# Reading a Three-Helix Binder Against a Mediator Subunit 11-like Protein

The target is mediator of RNA polymerase II transcription subunit 11-like, from Pteriomorphia; the sequence may be one domain of it.

Target sequence: MAEGPVARLQQLENIEKDIATAIQSAGQALQELAKDKPVLKQVETHTTNFMKILMEVEKKLTQQINYLTQVSTGKFSRPMIQALQ

Starting binder, the first parent: SEELEEIIEEIKELLEDLAEAVKEGLKGKIGAFVLKIEEFIAAGDDEEKKEELKEEANEAKEELKEALEEIIEYMKEIKKKILELLEELE

This is the structural model for those sequences.
Amino acid sequence: MAEGPVARLQQLENIEKDIATAIQSAGQALQELAKDKPVLKQVETHTTNFMKILMEVEKKLTQQINYLTQVSTGKFSRPMIQALQ
Amino acid sequence: SEELEEIIEEIKELLEDLAEAVKEGLKGKIGAFVLKIEEFIAAGDDEEKKEELKEEANEAKEELKEALEEIIEYMKEIKKKILELLEELE
């Protein structure tokens, strides 16, 4: 997939928002634990959301780092061709 | 041009710092939080142990939050440098 610099900035911004959402999910798991009668199914749901979002964030960040590193190297690079996929 | 190369080198340095922060900051700390939640669920009726595990889960969340804040700061600097690069390309 071909992405210009503006699209790249949007991708990084979306990752920042995902990080905020993941922290919110962890907070929701802890808020449920603090209740008089915690619903364990909800604790599990919030924890699963937390884990899924951050695992995807790690993947997306790694992809962004790899792409930007290759572009900044600037030479005989195949990432531009592969990014067009 | 020399100005573009300088901006690109700054981006490279920031990317190395970001890569290290991601590698060191996320996998273990995500697992630590999840483990404490799982131990809390497994503790059953042991209310004293559950309170300890809740405190430990909160501590694990705060350590992860600090690591993520560092990652966000590197991302902000990279975004700033990409904007500088775009201005030089005009």
């Amino acid at each position: 997939m071909a992405e210009g610099p503006v699209a790249r900035l949007q991708q990084l911004e979306n990752i920042e928002k995902d990080i905020a959402t993941a922290i919110q999910s962890a907070g929701q798991a802890l808020q449920e634990l603090a209740k008089d009668k915690p619903v364990l199914k909800q604790v599990e749901t919030h924890t699963t959301n937390f884990m899924k979002i951050l695992m995807e964030v790690e993947k997306k960040l790694t992809q962004q780092i790899n792409y930007l590193t290759q572009v900044s190297t600037g030479k005989f690079s195949r990432p531009m061709i592969q990014a067009l996929q | 041009s020399e100005e573009l190369e300088e901006i690109i080198e700054e981006i490279k340095e920031l990317l190395e710092d970001l890569a290290e922060a991601v590698k060191e900051g996320l996998k273990g700390k995500i697992g630590a939080f999840v483990l404490k939640i799982e131990e809390f669920i497994a503790a059953g009726d042991d209310e004293e142990k559950k309170e300890e595990l809740k405190e430990e889960a909160n501590e694990a969340k705060e350590e992860l939050k600090e690591a993520l804040e560092e990652i966000i700061e590197y991302m902000k600097e990279i975004k700033k440098k990409i904007l500088e690069l775009l201005e030089e390309l005009e």

Every structure and every outcome below is a model's prediction, and no experiment has tested any of them.

## Helix 2 and the middle of helix 3

Problem: On binder helix 2, F33 rests against the target's A26, L30 and F50. On helix 3, I72 meets the target's I19. Identify the impact of F33M together with I72P on the binding strength of this binder.

Solution: Predicted binding strength decreases, so the parent stays. The model no longer places either new side chain reliably, leaving no contacts to read. Proline tends to disrupt helices, which may contribute, but the round cannot separate it from the loss of the F33 ring.

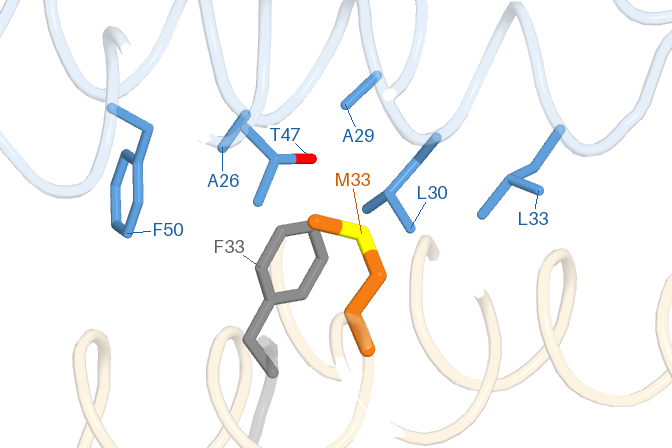
Substitution F33M, with the old side chain gray, the new one orange, and target residues A26, A29, L30, L33, T47 and F50 blue. Here and below, any dashes link polar atoms that lie close in one sampled model; some don't hold up in repeat predictions, and the text doesn't count them.

Problem: Further along helix 3, M75 reaches the target's L12, I15, E16 and L61, while L83 sits against the target's L9. Should M75I plus L83R be avoided?

Solution: No, the pair is predicted to boost binding, and it becomes the new parent. I75 keeps L12, E16 and L61 but gives up I15, and R83 only grazes L9. Contacts at the two sites shrink rather than grow, so they don't explain the gain, and neither substitution can claim it alone.

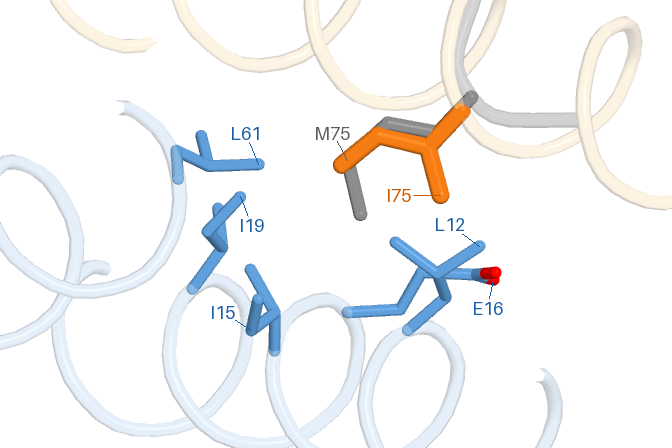
Substitution M75I beside target residues L12, I15, E16, I19 and L61.

Problem: L68, midway along helix 3, nestles among the target's I19, I23 and L54. Characterise the effect of L68I on binding to the target.

Solution: Strongly unfavourable: predicted binding suffers badly, and the parent is kept. The model finds no dependable placement for I68. Leucine and isoleucine are equally greasy and equal in size, so the likely issue is shape: isoleucine branches closer to the backbone.

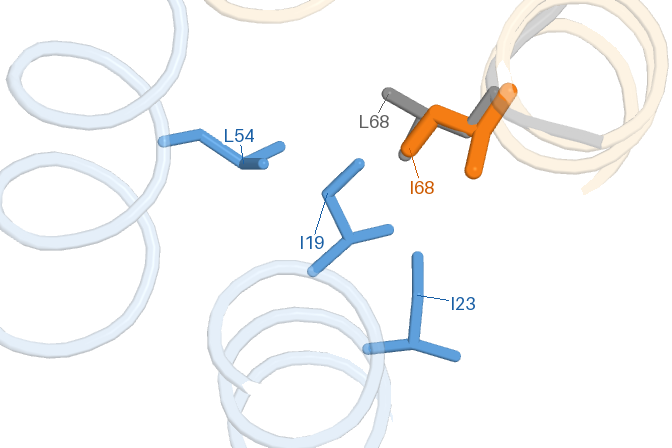
Substitution L68I beside target residues I19, I23 and L54.

Problem: K54, near the start of helix 3, lies along the target's L33. Does binding survive K54A intact?

Solution: No, it is predicted to weaken, and the parent carries on unchanged. A54 makes no lasting contact with the target, and the binder's I8, far away on helix 1, loses its contact with the target's M80. Alanine is probably just too short to replace the lysine's long carbon chain over L33.

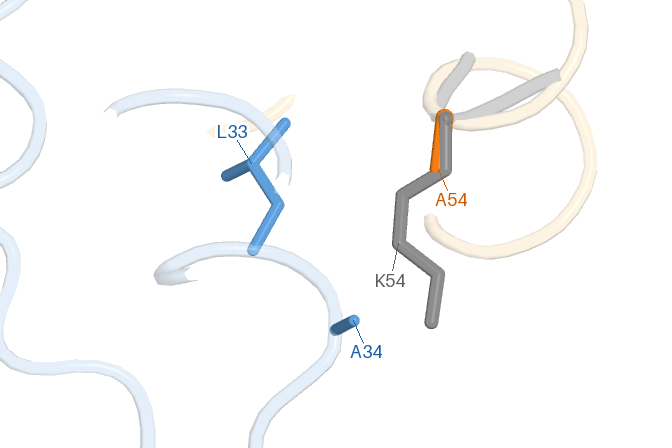
Substitution K54A beside target residues L33 and A34.

## Helix 1 and its neighbours

Problem: I11 on helix 1 lightly brushes the target's M80, and I41 at the end of helix 2 covers the target's L40. Would I11L with I41L leave the binder binding the target any differently from the parent?

Solution: Yes, more strongly, by prediction, and both substitutions are carried forward. L41 holds L40 and adds E44, while L11 has no steady contact and I8 again loses M80. The visible gain is at position 41, so the benefit may arise there, but the two were never tested apart.

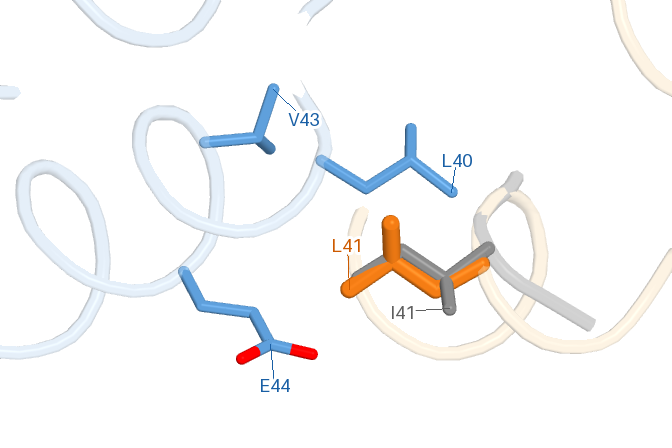
Substitution I41L beside target residues L40, V43 and E44.

Problem: K12, on helix 1, lies over the target's S72 and T73. Does K12T improve binding, or is it a liability?

Solution: Neither; the prediction is neutral, and the parent stays. T12 hydrogen-bonds to S72, including its backbone, but no longer reaches T73, and L41 loses E44. Threonine's hydroxyl suits a polar serine, which may roughly offset the loss of lysine's longer chain.

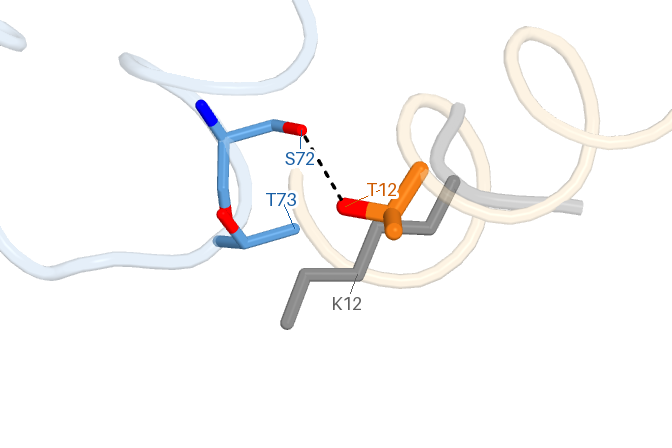
Substitution K12T beside target residues S72 and T73.

Problem: Position 68 returns, with L68 still set among the target's I19, I23 and L54. Identify the impact of L68W on the binding strength of this binder.

Solution: Predicted binding strength decreases sharply, and the parent is retained. W68 touches I19, L54 and V57 but loses I23, and nearby I75 loses the target's L12. Tryptophan is much larger than leucine, so it probably crowds a site that already responded poorly to a change of shape alone.

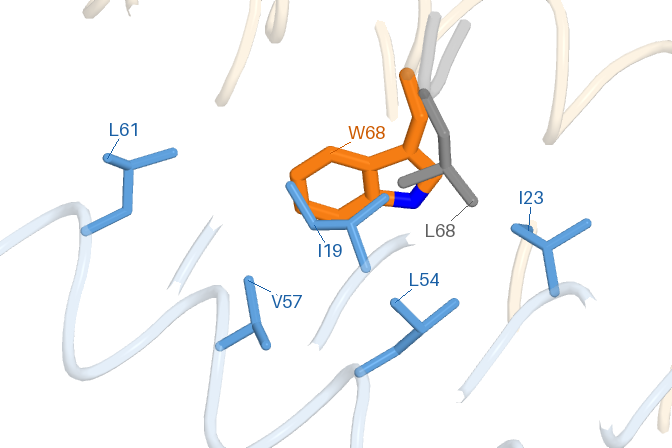
Substitution L68W beside target residues I19, I23, L54, V57 and L61.

Problem: L15, in the middle of helix 1, leans on the target's L68. Should L15Q be avoided?

Solution: Yes, binding is predicted to drop, and the parent stands. Q15 still touches L68, while I82 on helix 3 swaps that same target residue for P5. The contact survives but its character changes: glutamine's polar amide is likely a poor partner for a greasy leucine.

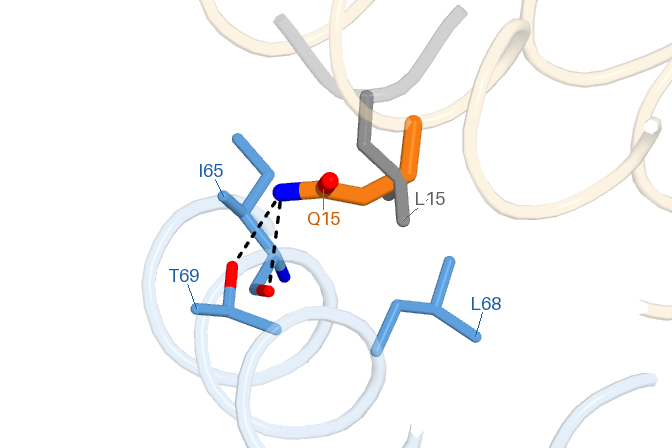
Substitution L15Q beside target residues I65, L68 and T69.

## The second half of helix 3

Problem: I82, towards the end of helix 3, bridges the target's L9 and L68. Characterise the effect of I82Q on binding to the target.

Solution: Unfavourable: predicted binding suffers, and the parent remains. Q82 keeps L9 but loses L68. As at position 15, a polar side chain facing leucines probably gives up some of the benefit of burying greasy surface.

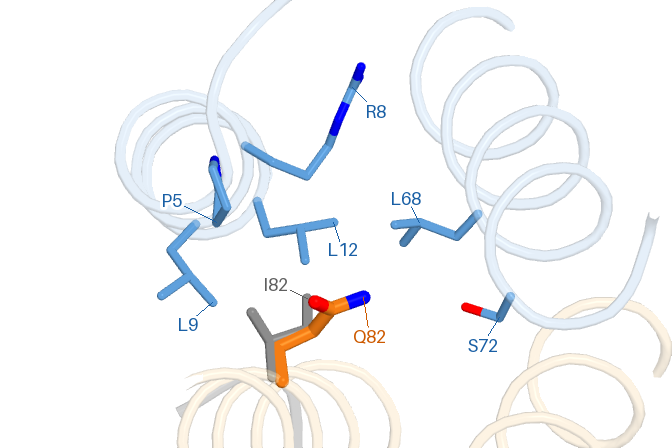
Substitution I82Q beside target residues P5, R8, L9, L12, L68 and S72.

Problem: K65 lies against the target's I23, and L86, near the end of the same helix, against the target's P5. Does binding survive K65M with L86M intact?

Solution: Yes, intact, according to the model, though with no gain to carry forward. M65 keeps I23 and M86 keeps P5; elsewhere, K61 gains A26 and L41 loses E44. Methionine is long, flexible and greasy, so it can plausibly stand in at both places, although two opposing effects could also cancel.

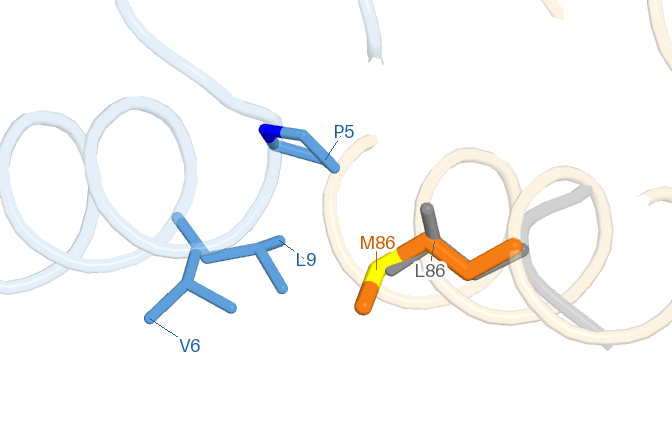
Substitution L86M beside target residues P5, V6 and L9.

Problem: I78 just grazes the target's L12 and L68. Would I78Y leave the binder binding the target any differently from the parent?

Solution: Yes, far more weakly, by prediction, so the parent is unchanged. Yet Y78 presses more firmly on both leucines, and R83 even gains a salt bridge to the target's E13. Contacts alone don't explain the loss. The bulky ring may push its surroundings out of place, since L18 loses I65 and I82 loses L68.

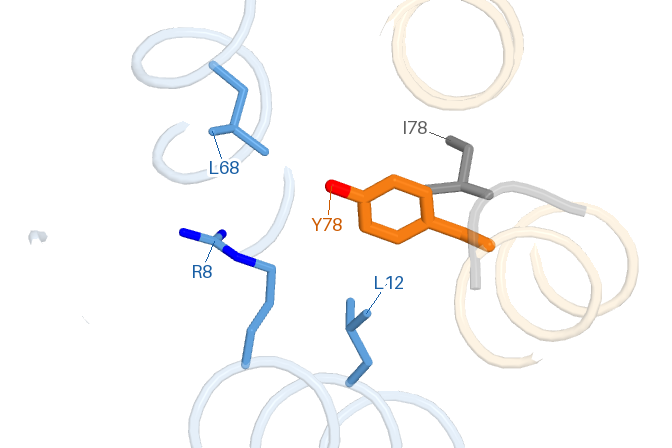
Substitution I78Y beside target residues R8, L12 and L68.

Problem: L26, at the end of helix 1, skims the target's E58, while I75 on helix 3 meets the target's L12, E16 and L61. Does L26N plus I75K improve binding, or is it a liability?

Solution: It's a serious liability in the prediction, and the parent stays. Neither new side chain is placed with any certainty. A charged lysine among L12 and L61 is a plausible culprit, but L26N changed at the same time, so the blame stays shared.

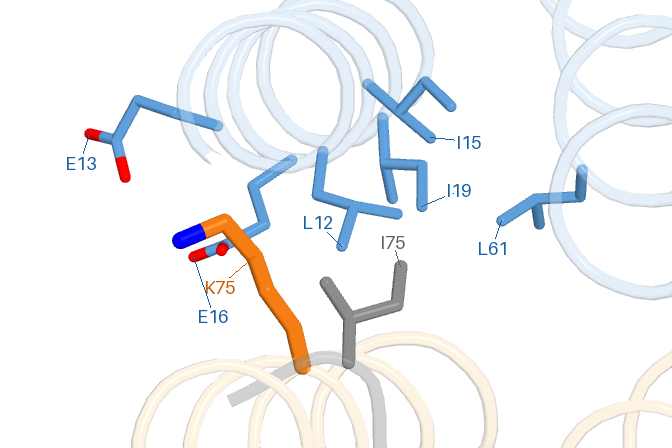
Substitution I75K laid onto the earlier design's pose, beside target residues L12, E13, I15, E16, I19 and L61.

Problem: L86 again, still against the target's P5. Identify the impact of L86F on the binding strength of this binder.

Solution: Predicted binding strength decreases, and the parent is kept. F86 still touches P5, and the only other change is that L41 loses E44, which also happened in the neutral round with L86M. The contacts therefore don't account for the drop; a rigid ring may simply fit less well here than a flexible chain.

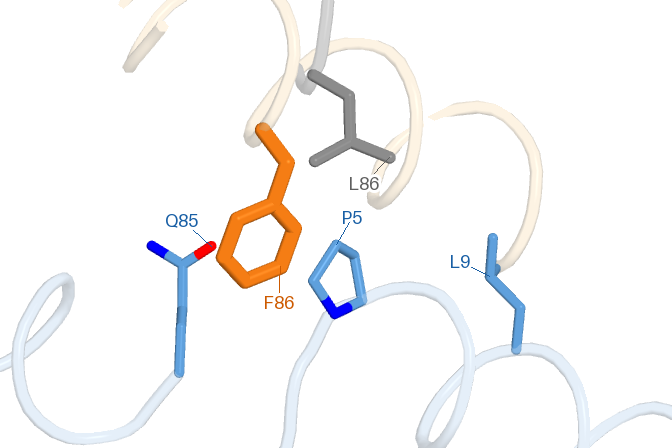
Substitution L86F beside target residues P5, L9 and Q85.

## Where helix 3 and helix 1 meet the target

Problem: K61, on helix 3, lies along the target's L30. Should K61F be avoided?

Solution: No, it is predicted to boost binding, and it joins the parent. F61 spreads over I23, A26, G27 and L30. Elsewhere, I8 gains the target's F76 and L41 gains V43. An uncharged aromatic ring likely suits this mostly greasy patch better than a charged lysine.

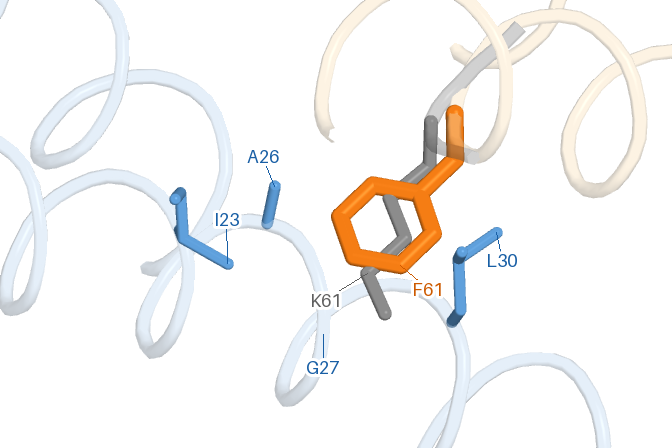
Substitution K61F beside target residues I23, A26, G27 and L30.

Problem: L15 is back in question, resting on the target's L68. Characterise the effect of L15V on binding to the target.

Solution: Favourable: predicted binding improves, and V15 enters the parent. V15 touches I65 and T69 as well as L68, though I8 loses F76, K12 loses S72 and I82 loses L68. The smaller side chain may let the helix settle closer here, while staying greasy, unlike glutamine.

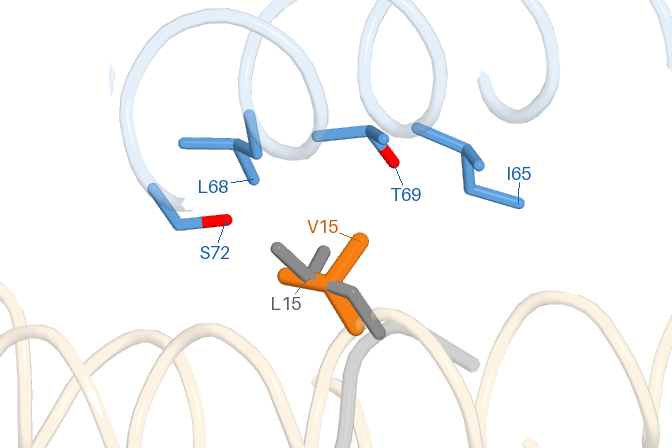
Substitution L15V beside target residues I65, L68, T69 and S72.

Problem: I8, near the start of helix 1, sits on the target's S72. Does binding survive I8L intact?

Solution: Yes, the model expects it to hold, and the parent stays as it is. L8 only skims V71 and S72. The two side chains match in size and greasiness, and the contact is small either way, so little probably depends on the choice.

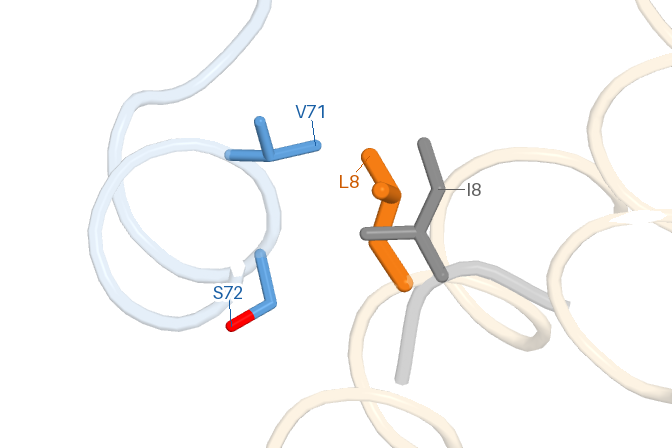
Substitution I8L beside target residues V71 and S72.

Problem: V15 touches the target's I65, L68 and T69, and L89, near the binder's end, brushes the target's Q85. Would V15L with L89N leave the binder binding the target any differently from the parent?

Solution: No, essentially no differently, by prediction, and the parent is retained. L15 is back to L68 alone and N89 has no steady contact, but K12 regains S72 and I82 regains L68. Those returns may balance the losses. The preference for valine at 15 now looks less certain, unless L89N hides it.

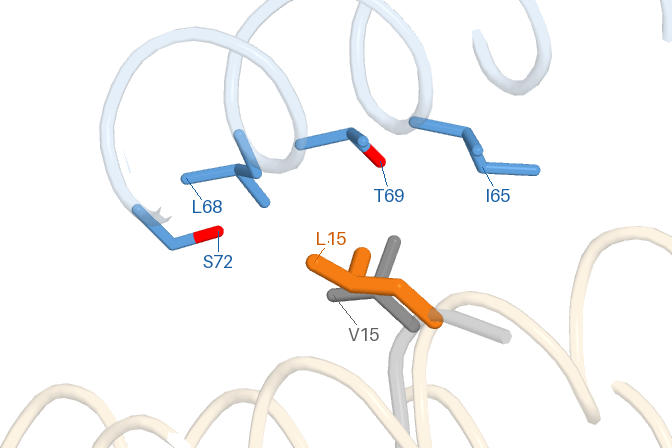
Substitution V15L beside target residues I65, L68, T69 and S72.

Problem: V15L comes up once more, this time with F33W on helix 2, where F33 meets the target's A26, L30 and F50. Does the pair improve binding, or is it a liability?

Solution: It's a marked liability in the prediction, and the parent stands. W33 reaches A26, A29, T47 and F50 but loses L30; nearby, I30 loses F50 and N58 loses L30. Since V15L was tolerated alongside L89N, suspicion falls on the oversized tryptophan, though this round doesn't isolate it.

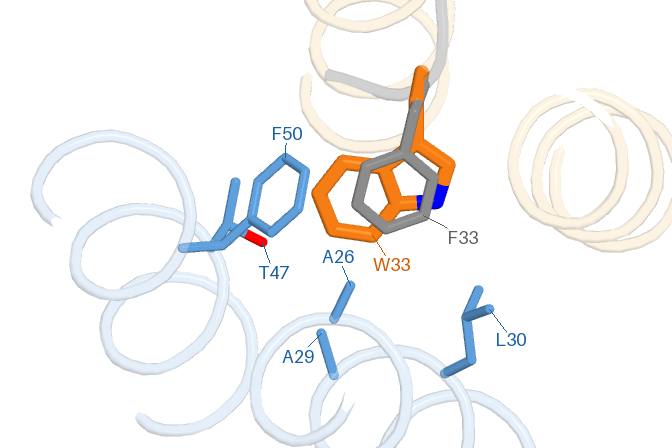
Substitution F33W beside target residues A26, A29, L30, T47 and F50.

## What this target wants from a binder

The best design overall is the parent that emerged with L15V. It carries I11L, L15V, I41L, K61F, M75I and L83R, and is predicted to bind far more strongly than the starting binder.

Final binder sequence: SEELEEIIEELKELVEDLAEAVKEGLKGKIGAFVLKIEEFLAAGDDEEKKEELKEEANEAFEELKEALEEIIEYIKEIKKKIRELLEELE

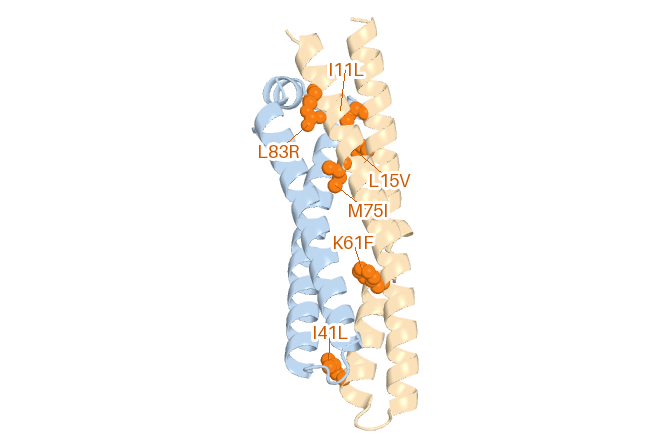
The whole final complex, with the target pale blue, the binder pale orange, and side chains that differ from the start shown as orange spheres.

The predictions favor a greasy binder face whose side chains match the target's helices in shape as well as character. Position 68 is the strictest: leucine is preferred, and both isoleucine and tryptophan cost a great deal. Position 61 wants a broad aromatic such as phenylalanine over I23, A26, G27 and L30. Phenylalanine also looks best at 33, although both alternatives were tried alongside other substitutions.

Positions 15 and 82 should stay greasy, since glutamine hurts at each; whether 15 holds valine or leucine seems to matter less. Isoleucine serves well at 75, with the caution that its rounds were shared. Position 54 needs a long chain to cover L33. Position 86 suits leucine, probably tolerates methionine, and does worse with phenylalanine. Positions 8 and 12 are forgiving of the swaps tried.

What to avoid, then, is polar side chains facing the target's leucines, and large rings where space seems short, as at 68 and 78. More contacts do not guarantee stronger predicted binding: I78Y gained several and still fared far worse.